Substitutions in a nanobody against the SMAD6 MH1 domain

The target was the MH1 domain of human SMAD6 (Mothers against decapentaplegic homolog 6): AALEPAGGGRSREARSRLLLLEQELKTVTYSLLKRLKERSLDTLLEAVESRGGVPGGCVLVPRADLRLGGQPAPPQLLLGRLFRWPDLQHAVELKPLCGCHSFAAAADGPTVCCNPYHFSRLCGPESP

The starting nanobody was: EVQLVESGGGVVQPGRSLRLSCAASGFTFRRYVMHWVRQAPGKGLEWIGNIFFFNLTFYNPSLKSLVTISRDDSTNTLYLQMNSLRAEDTAIYYCARESPDGGSGLDGLDYWGKGTLVTVSS

In silico complex, binder last:
């Protein structure tokens, strides 16, 4: 199949922006993950490697004014997008599961759970 | 004791591929960010990239299309795949461990291997 974009400049510019955004996602997420304590990293590793079979406990991080492409990108969005839903764009698409700290916590509280397997996504199917 | 041992270097022709290995021991490998760094003859250190748990990787933008970093936590081994090698890729290649207290840049790397020499020559 042909790999080349039909439109040229606008399609190439869009792909270039997507590549920059993907790199930004990894960079911002890495800065967050570096600050996690060893137990928290173990919890995330097990949850991600088991694809949610062993979701583990909450991984609480401070809320931070993190940005991705100029838009707010809180921790649960970053990890959800990186590890579960590559097309996830807004934190409002995520609903904490009832056993998660973030289910009961105030929306503007000091911490949020970033374990991606402690959230469900409100959108429909990922592919047609 | 922490040890990092690189292997897989040697003489290769331009355009070929080469896979380097770094055997790690003396620490819980899967919990550490690992880096590849190279030094061409007469030049300073050049960061290639790193890998965090679950294959989260970051690359020097100038090298991104040429290299792939991977890890096998079951064998405590870090890998660097290099493709389409050029003469300017001739260098000593080092693996290094990021300090748990972390920092930016190469100053945050607390243990280094002795390096493995890669020579790209026709």
């Amino acid at each position: 199949a042909a790999l080349e974009p039909a439109g040229g400049g606008r399609s190439r510019e869009a792909r270039s922006r997507l590549l920059l955004l993907e790199q930004e996602l990894k960079t911002v997420t890495y800065s967050l993950l570096k600050r996690l304590k060893e137990r928290s990293l173990d919890t995330l590793l097990e949850a991600v490697e088991s694809r949610g079979g062993v979701p583990g406990g909450c991984v609480l991080v401070p809320r931070a004014d993190l940005r991705l492409g100029g838009q707010p990108a809180p921790p649960q969005l970053l990890l959800g997008r990186l590890f579960r839903w590559p097309d996830l764009q807004h934190a409002v698409e995520l609903k904490p599961l009832c056993g998660c700290h973030s289910f009961a916590a105030a929306a503007d509280g000091p911490t949020v759970c970033c374990n991606p397997y402690h959230f469900s996504r409100l959108c429909g199917p990922e592919s047609p | 004791e922490v040890q990092l041992v690189e292997s897989g270097g040697g003489v290769v022709q331009p355009g070929r591929s080469l896979r380097l290995s770094c055997a790690a021991s003396g620490f819980t490998f899967r919990r550490y960010v690992m880096h590849w760094v190279r030094q061409a003859p007469g030049k300073g250190l050049e960061w290639i990239g790193n890998i965090f748990f679950f294959n989260l990787t970051f690359y020097n933008p100038s090298l991104k299309s040429l290299v792939t970093i991977s890890r096998d936590d079951s064998t405590n081994t870090l890998y660097l795949q290099m493709n389409s090698l050029r003469a300017e890729d001739t260098a000593i290649y080092y693996c290094a461990r990021e300090s748990p207290d972390g920092g930016s840049g190469l100053d945050g790397l607390d243990y280094w291997g002795k390096g493995t020499l890669v020579t790209v020559s026709s």

The site lay on a helical face of the target. Phenylalanines in the binder's CDR2 covered target Tyr30 and a hydrophobic patch including Leu33, Leu41, Leu45, Val48 and Phe83. CDR1 faced the target's acidic Glu38 and Asp42, and CDR3 reached its Lys34. Numbering runs sequentially along each chain, not by an antibody scheme. All structures and binding effects here came from computation, not experiment. Each mutant was built on the current lead and compared with it, beginning with the starting nanobody.

1. Changing phenylalanine 58 to alanine loosened the binder's predicted hold. This CDR2 ring had rested against target Lys26, Thr27 and Tyr30, and without it the complex could not be modelled reliably. A methyl group probably covered too little of that surface.

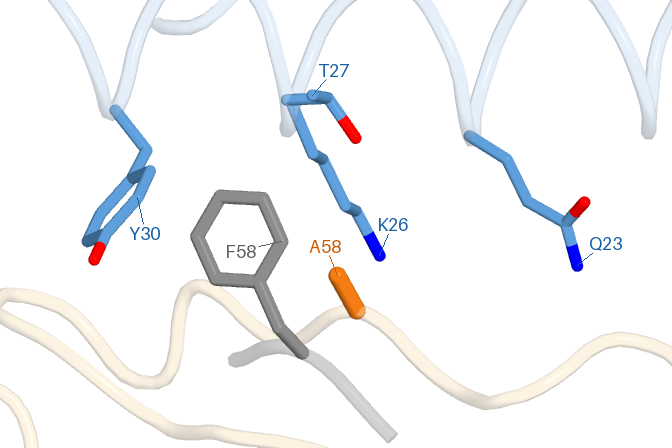
Phenylalanine 58 to alanine near target Lys26, Thr27 and Tyr30, with the old side chain gray, the new one orange and target residues blue. These views use one predicted model apiece and draw its polar contacts as dashes; some don't hold up in repeat predictions, and the text doesn't count them.

2. Swapping phenylalanine 53 to tryptophan and phenylalanine 54 to valine gave a weaker predicted binder. Phe53 had contacted target Leu33, Leu41 and Leu45, while Phe54 reached Leu45, Val48, Glu49 and Phe83. The mutant's placement was uncertain. Both replacements were hydrophobic, which suggests that shape mattered, though either could have been responsible.

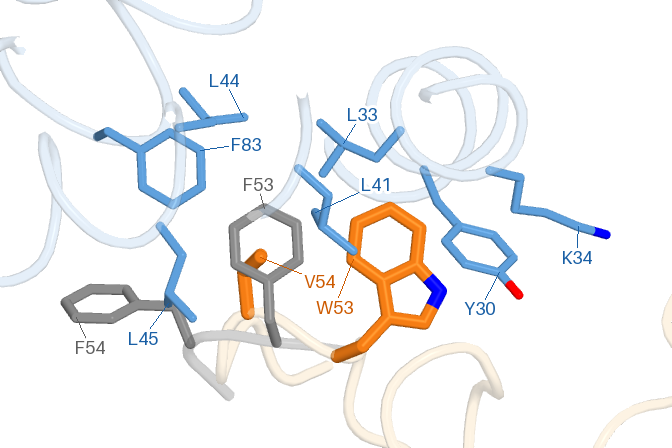
Phenylalanine 53 to tryptophan and phenylalanine 54 to valine near target Leu33, Leu41, Leu45 and Phe83.

3. With arginine 31 to lysine, phenylalanine 53 to arginine and asparagine 55 to glycine, predicted binding went down. Arg31 in CDR1 had formed salt bridges with target Glu38 and Asp42, whereas Asn55 had no consistent partner. No dependable structure emerged. A charge at 53, among the target's leucines, was a plausible cause but was not tested alone.

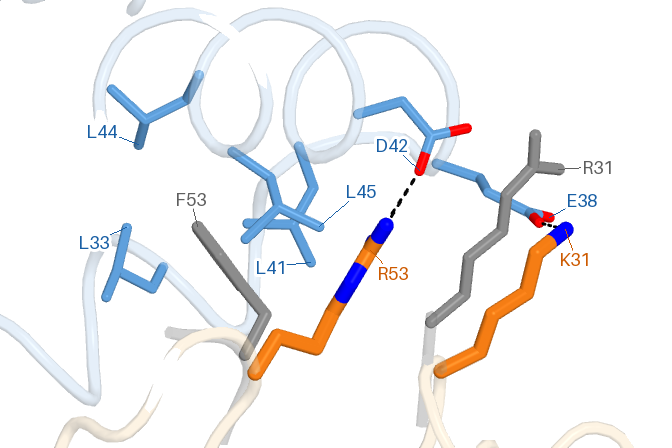
Phenylalanine 53 to arginine and arginine 31 to lysine near target Glu38, Leu41, Asp42 and Leu45.

4. Where valine 33 was changed to isoleucine, predicted affinity was preserved. Both versions of this CDR1 residue leaned on target Tyr30. Binder Trp47 and Asn60 picked up contacts at the start of the target chain, but Phe52 left Tyr30, and the salt bridges to target Glu38 and Lys34 disappeared. These shifts may have cancelled out, and the substitution was not kept.

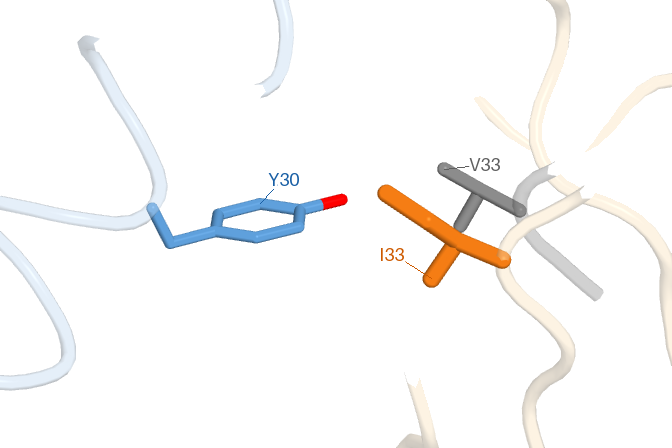
Valine 33 to isoleucine beside target Tyr30.

5. Changing asparagine 50 to isoleucine left the predicted hold neither tighter nor looser. Asn50 in CDR2 had hydrogen-bonded to target Tyr30, which an isoleucine side chain cannot do. That bond may have been dispensable, but the mutant could not be placed with confidence, so the tie deserved caution. The current lead stayed.

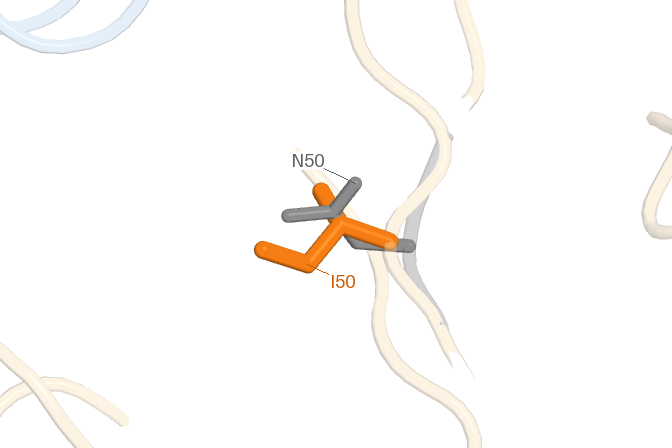
Asparagine 50 to isoleucine, with the old binder overlaid on the new pose and no target residue near enough to draw.

6. Swapping arginine 31 to asparagine and phenylalanine 54 to isoleucine produced a weaker predicted binder. Neutral asparagine could not reproduce the salt bridges to target Glu38 and Asp42, and isoleucine offered less surface to Leu45, Val48 and Phe83. Either could have mattered, and the modelled complex was too uncertain to say more.

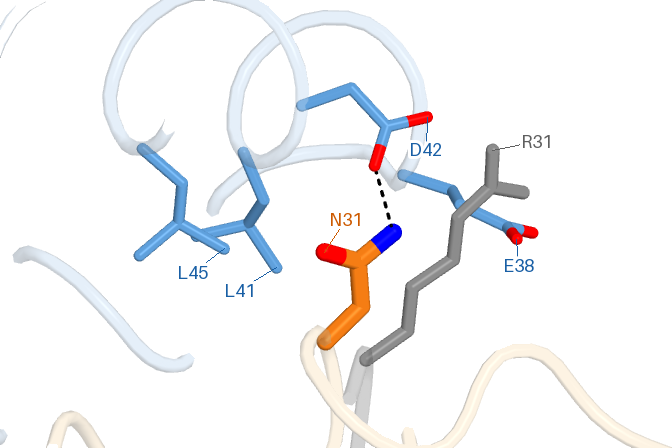
Arginine 31 to asparagine near target Glu38, Leu41, Asp42 and Leu45.

7. With phenylalanine 53 to valine, predicted binding went up sharply. Valine kept the contacts with target Leu41 and Leu45 and gave up Leu33, which binder Phe54 now reached. Binder Phe52 gained target Lys34 and Thr57 made a backbone hydrogen bond to target Lys26, although Leu56 lost target Leu82. The smaller residue seemingly let CDR2 settle better against the helices. This mutant became the current lead.

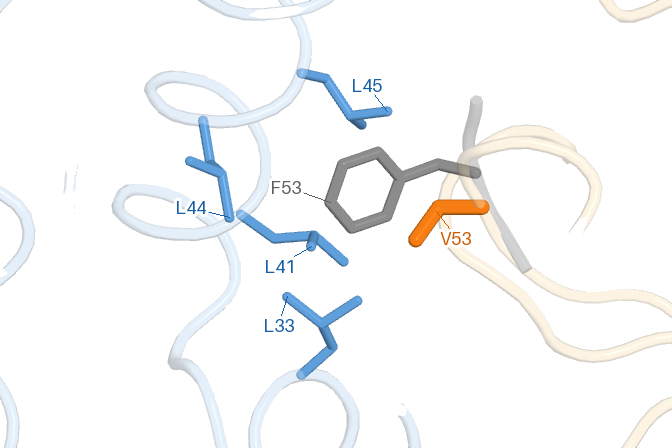
Phenylalanine 53 to valine among target Leu33, Leu41, Leu44 and Leu45.

8. Where asparagine 50 to isoleucine, valine 53 to methionine and phenylalanine 54 to tryptophan were combined, predicted affinity fell steeply. In the current lead, Phe54 nestled among target Leu33, Leu44, Leu45, Val48 and Phe83, with Val53 alongside. Enlarging both may have overfilled the patch, but no trustworthy arrangement was found to confirm that.

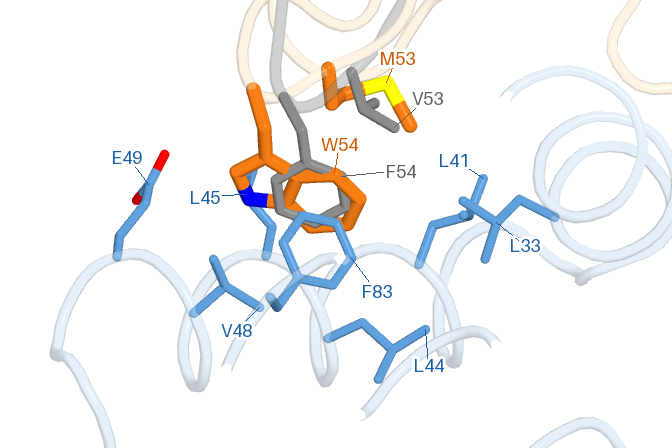
Valine 53 to methionine and phenylalanine 54 to tryptophan near target Leu41, Leu45, Val48 and Phe83.

9. Changing threonine 57 to tryptophan made the predicted hold much looser. The backbone hydrogen bond to target Lys26 survived, but binder Phe52 lost target Tyr30 and Leu33, and Arg31 shifted its packing from Glu38 to Asp42. Binder Phe54 and Leu56 gained target Leu41 and Leu82, respectively. The bulky indole may have disturbed how the rest of CDR2 sat.

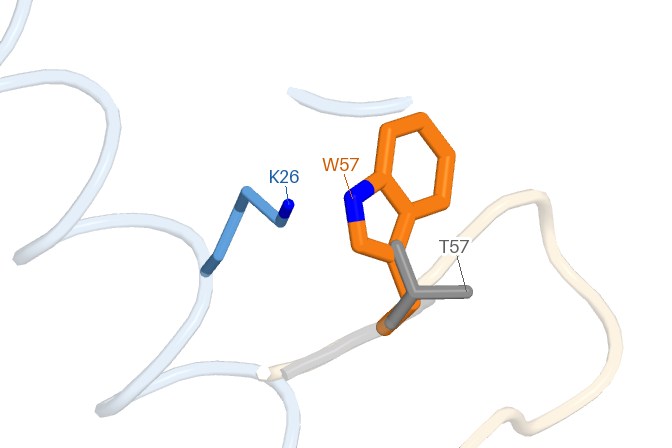
Threonine 57 to tryptophan beside target Lys26.

10. Swapping glutamate 98 to valine left a weaker predicted binder. This CDR3 carboxylate had hydrogen-bonded to target Tyr30 and formed a salt bridge with Lys34, whereas valine only grazed Lys34. A new backbone hydrogen bond from binder Gly102 to that lysine, and Leu56's return to target Leu82, apparently could not compensate.

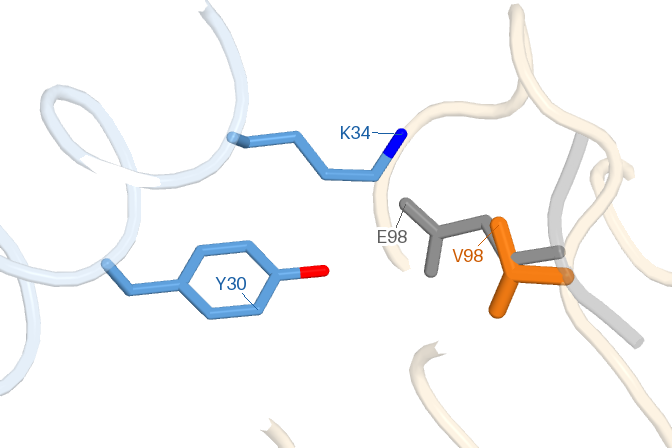
Glutamate 98 to valine near target Tyr30 and Lys34.

11. With phenylalanine 58 to serine and glutamate 98 to asparagine, predicted binding went down a long way. Ser58 kept none of the ring's contacts, and Asn98 merely brushed target Lys34. Binder Asn50 engaged target Tyr30, but Val33 left it and Thr57 lost its bond to target Lys26. Both positions had been sensitive alone, so both probably contributed.

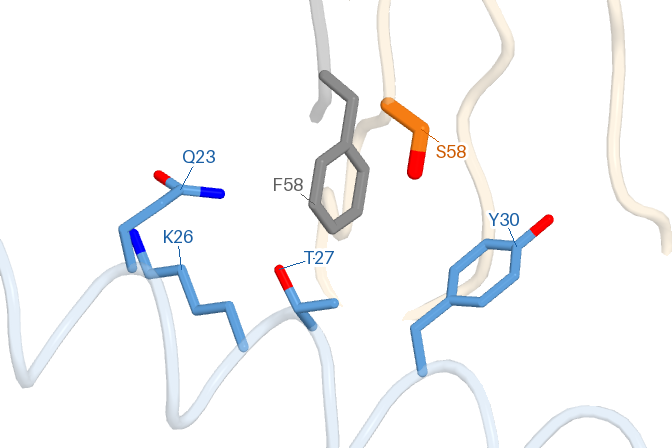
Phenylalanine 58 to serine near target Gln23, Lys26, Thr27 and Tyr30.

12. Where arginine 31 to lysine was made alone, predicted affinity held steady. Lysine retained the salt bridges to target Glu38 and Asp42, suggesting that either positive side chain suited this acidic pair. Its packing moved from target Leu41 to Asp42 and Leu45, and binder Glu98 lost its hydrogen bond to target Tyr30. The current lead was unchanged.

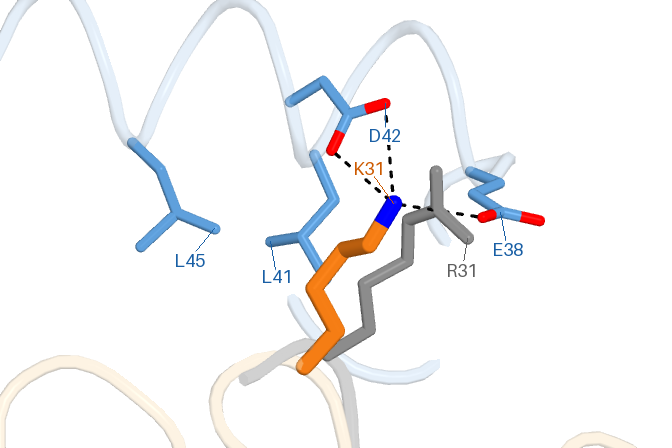
Arginine 31 to lysine near target Glu38, Leu41, Asp42 and Leu45.

13. Changing threonine 28 to serine and arginine 31 to histidine tightened the predicted hold. His31 lay against target Glu38, Leu41 and Asp42, with a hydrogen bond to Asp42 in place of the salt bridges. Ser28 just reached Glu38, where threonine had made no lasting contact, and binder Val53 lost target Leu41. A compact polar ring may have fitted better than a long cation, although the two CDR1 substitutions were not separated. Both were carried forward.

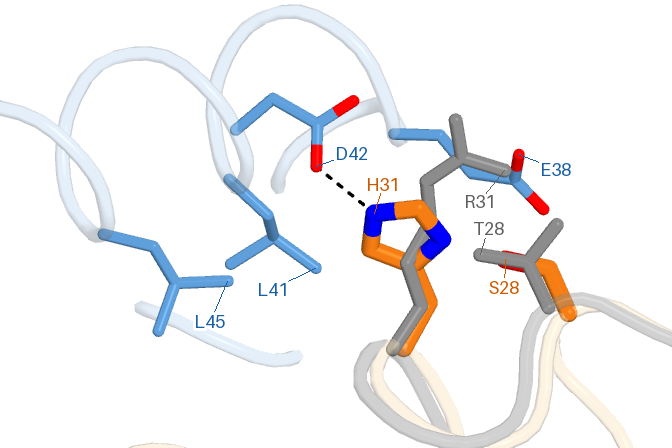
Threonine 28 to serine and arginine 31 to histidine near target Glu38, Leu41 and Asp42.

14. Swapping phenylalanine 54 to tyrosine gave a far weaker predicted binder. Tyrosine hydrogen-bonded to the target backbone at Leu45, Val48 and Glu49, and binder Leu56 gained target Lys26 and Tyr30. However, the ring no longer touched target Leu33 or Leu44. Burying a hydroxyl among leucines is costly, so it probably drew the ring out of its hydrophobic seat.

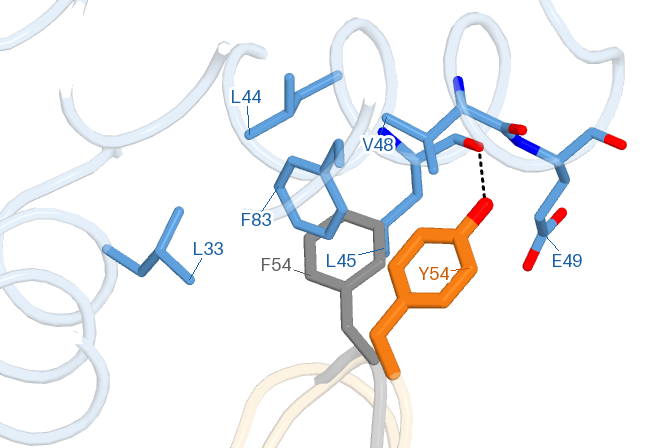
Phenylalanine 54 to tyrosine near target Leu33, Leu44, Leu45, Val48, Glu49 and Phe83.

15. With histidine 31 to lysine and valine 33 to isoleucine, predicted binding went down slightly. Lys31 restored salt bridges to target Glu38 and Asp42 but lost Leu41, while Ile33 kept valine's contacts with Tyr30 and Lys34. Binder Arg30 and Asn50 gained interactions, whereas Glu98 and Ser99 lost hydrogen bonds to target Tyr30 and Lys34, respectively. These mixed changes did not clearly explain the small decline.

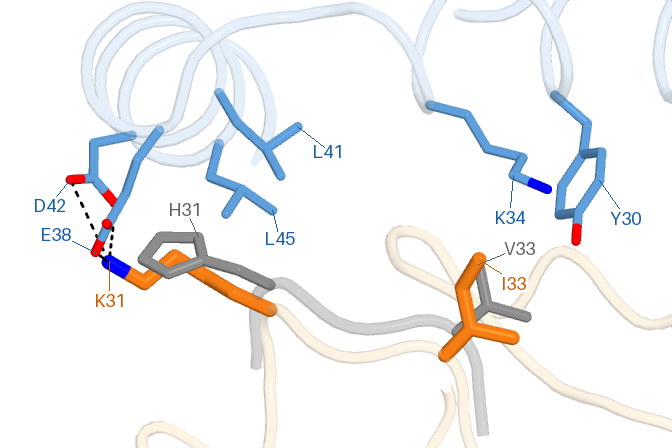
Histidine 31 to lysine and valine 33 to isoleucine near target Tyr30, Lys34, Glu38 and Asp42.

16. Where valine 33 to serine, glycine 103 to aspartate and serine 104 to glycine were made together, predicted affinity climbed slightly. Ser33 gave up target Lys34 but stayed against Tyr30 and added a hydrogen bond to it. In CDR3, positions 103 and 104 went from having no regular partner to skimming Tyr30. Binder Asn50 and the Gly102 backbone bonded to target Tyr30 and Lys34, respectively, and Val53 regained Leu41. The richer polar network may have helped, though no substitution could be credited individually. All three were kept.

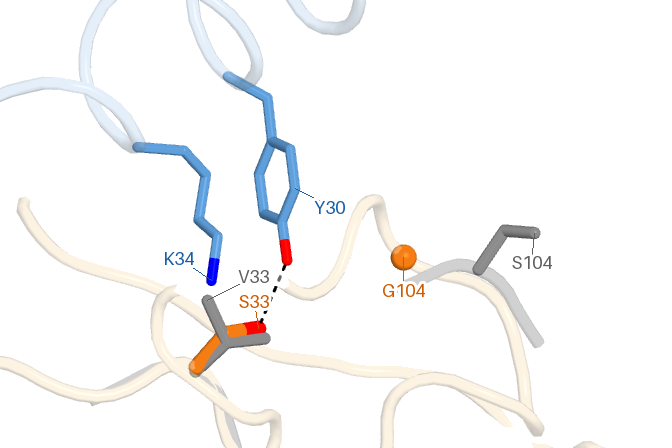
Valine 33 to serine and serine 104 to glycine near target Tyr30 and Lys34.

17. Changing serine 28 to asparagine and phenylalanine 58 to glutamate loosened the predicted hold. Asn28 lost the faint contact with target Glu38. Glu58 only glanced off target Gln23 and formed no salt bridge with nearby Lys26. Binder Arg30 switched from target Asp42 to Glu49, and Asn50 lost its bond to Tyr30. Removing the ring was the likelier cause, given the earlier alanine result.

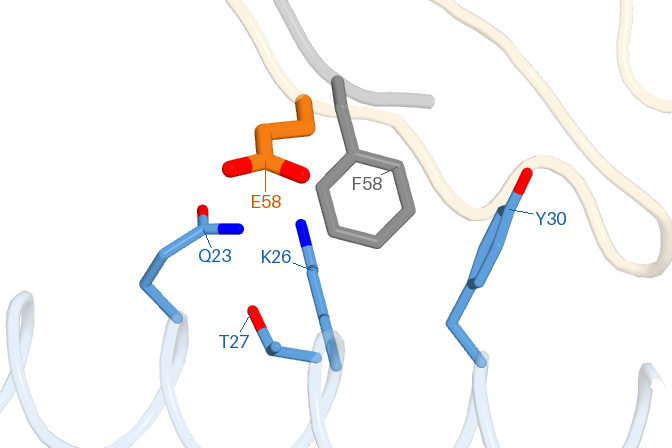
Phenylalanine 58 to glutamate near target Gln23, Lys26, Thr27 and Tyr30.

The best design overall was mutant 16, predicted to bind far better than the starting nanobody and modelled with a confident interface. It carried Ser28, His31, Ser33, Val53, Asp103 and Gly104.

Its sequence was: EVQLVESGGGVVQPGRSLRLSCAASGFSFRHYSMHWVRQAPGKGLEWIGNIFVFNLTFYNPSLKSLVTISRDDSTNTLYLQMNSLRAEDTAIYYCARESPDGDGGLDGLDYWGKGTLVTVSS

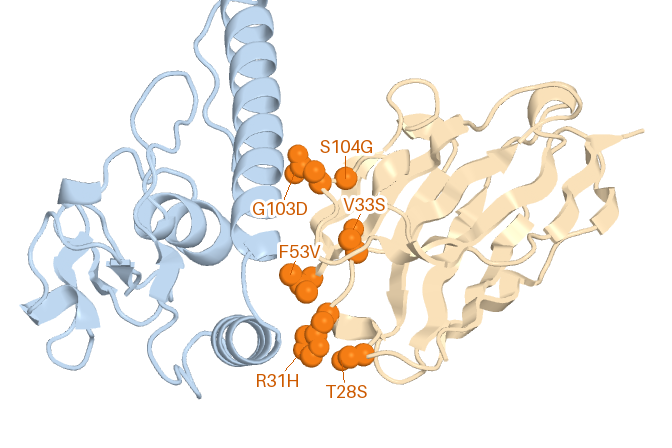
The whole final complex, with the target pale blue, the binder pale orange and side chains that differ from the start as orange spheres.

Against this target, the predictions favored a closely fitted hydrophobic CDR2. That meant phenylalanine at 54 in the leucine-rich patch, a small valine at 53 beside it, and phenylalanine at 58 across target Lys26, Thr27 and Tyr30. Binder Phe52 also sat centrally, though it was never varied.

Around that core, they favored polar partners: glutamate at 98 for target Tyr30 and Lys34, with CDR3 backbone groups also holding that lysine. Histidine at 31, facing target Glu38 and Asp42, and serine at 33, facing Tyr30, were favored only as parts of combined substitutions.

The predictions argued against a hydroxyl on the ring at 54, tryptophan at 57, a bulky residue at 53, and losing either the ring at 58 or the carboxylate at 98. Extra hydrogen bonds or salt bridges did not guarantee better predicted binding, particularly when hydrophobic contact was lost in exchange.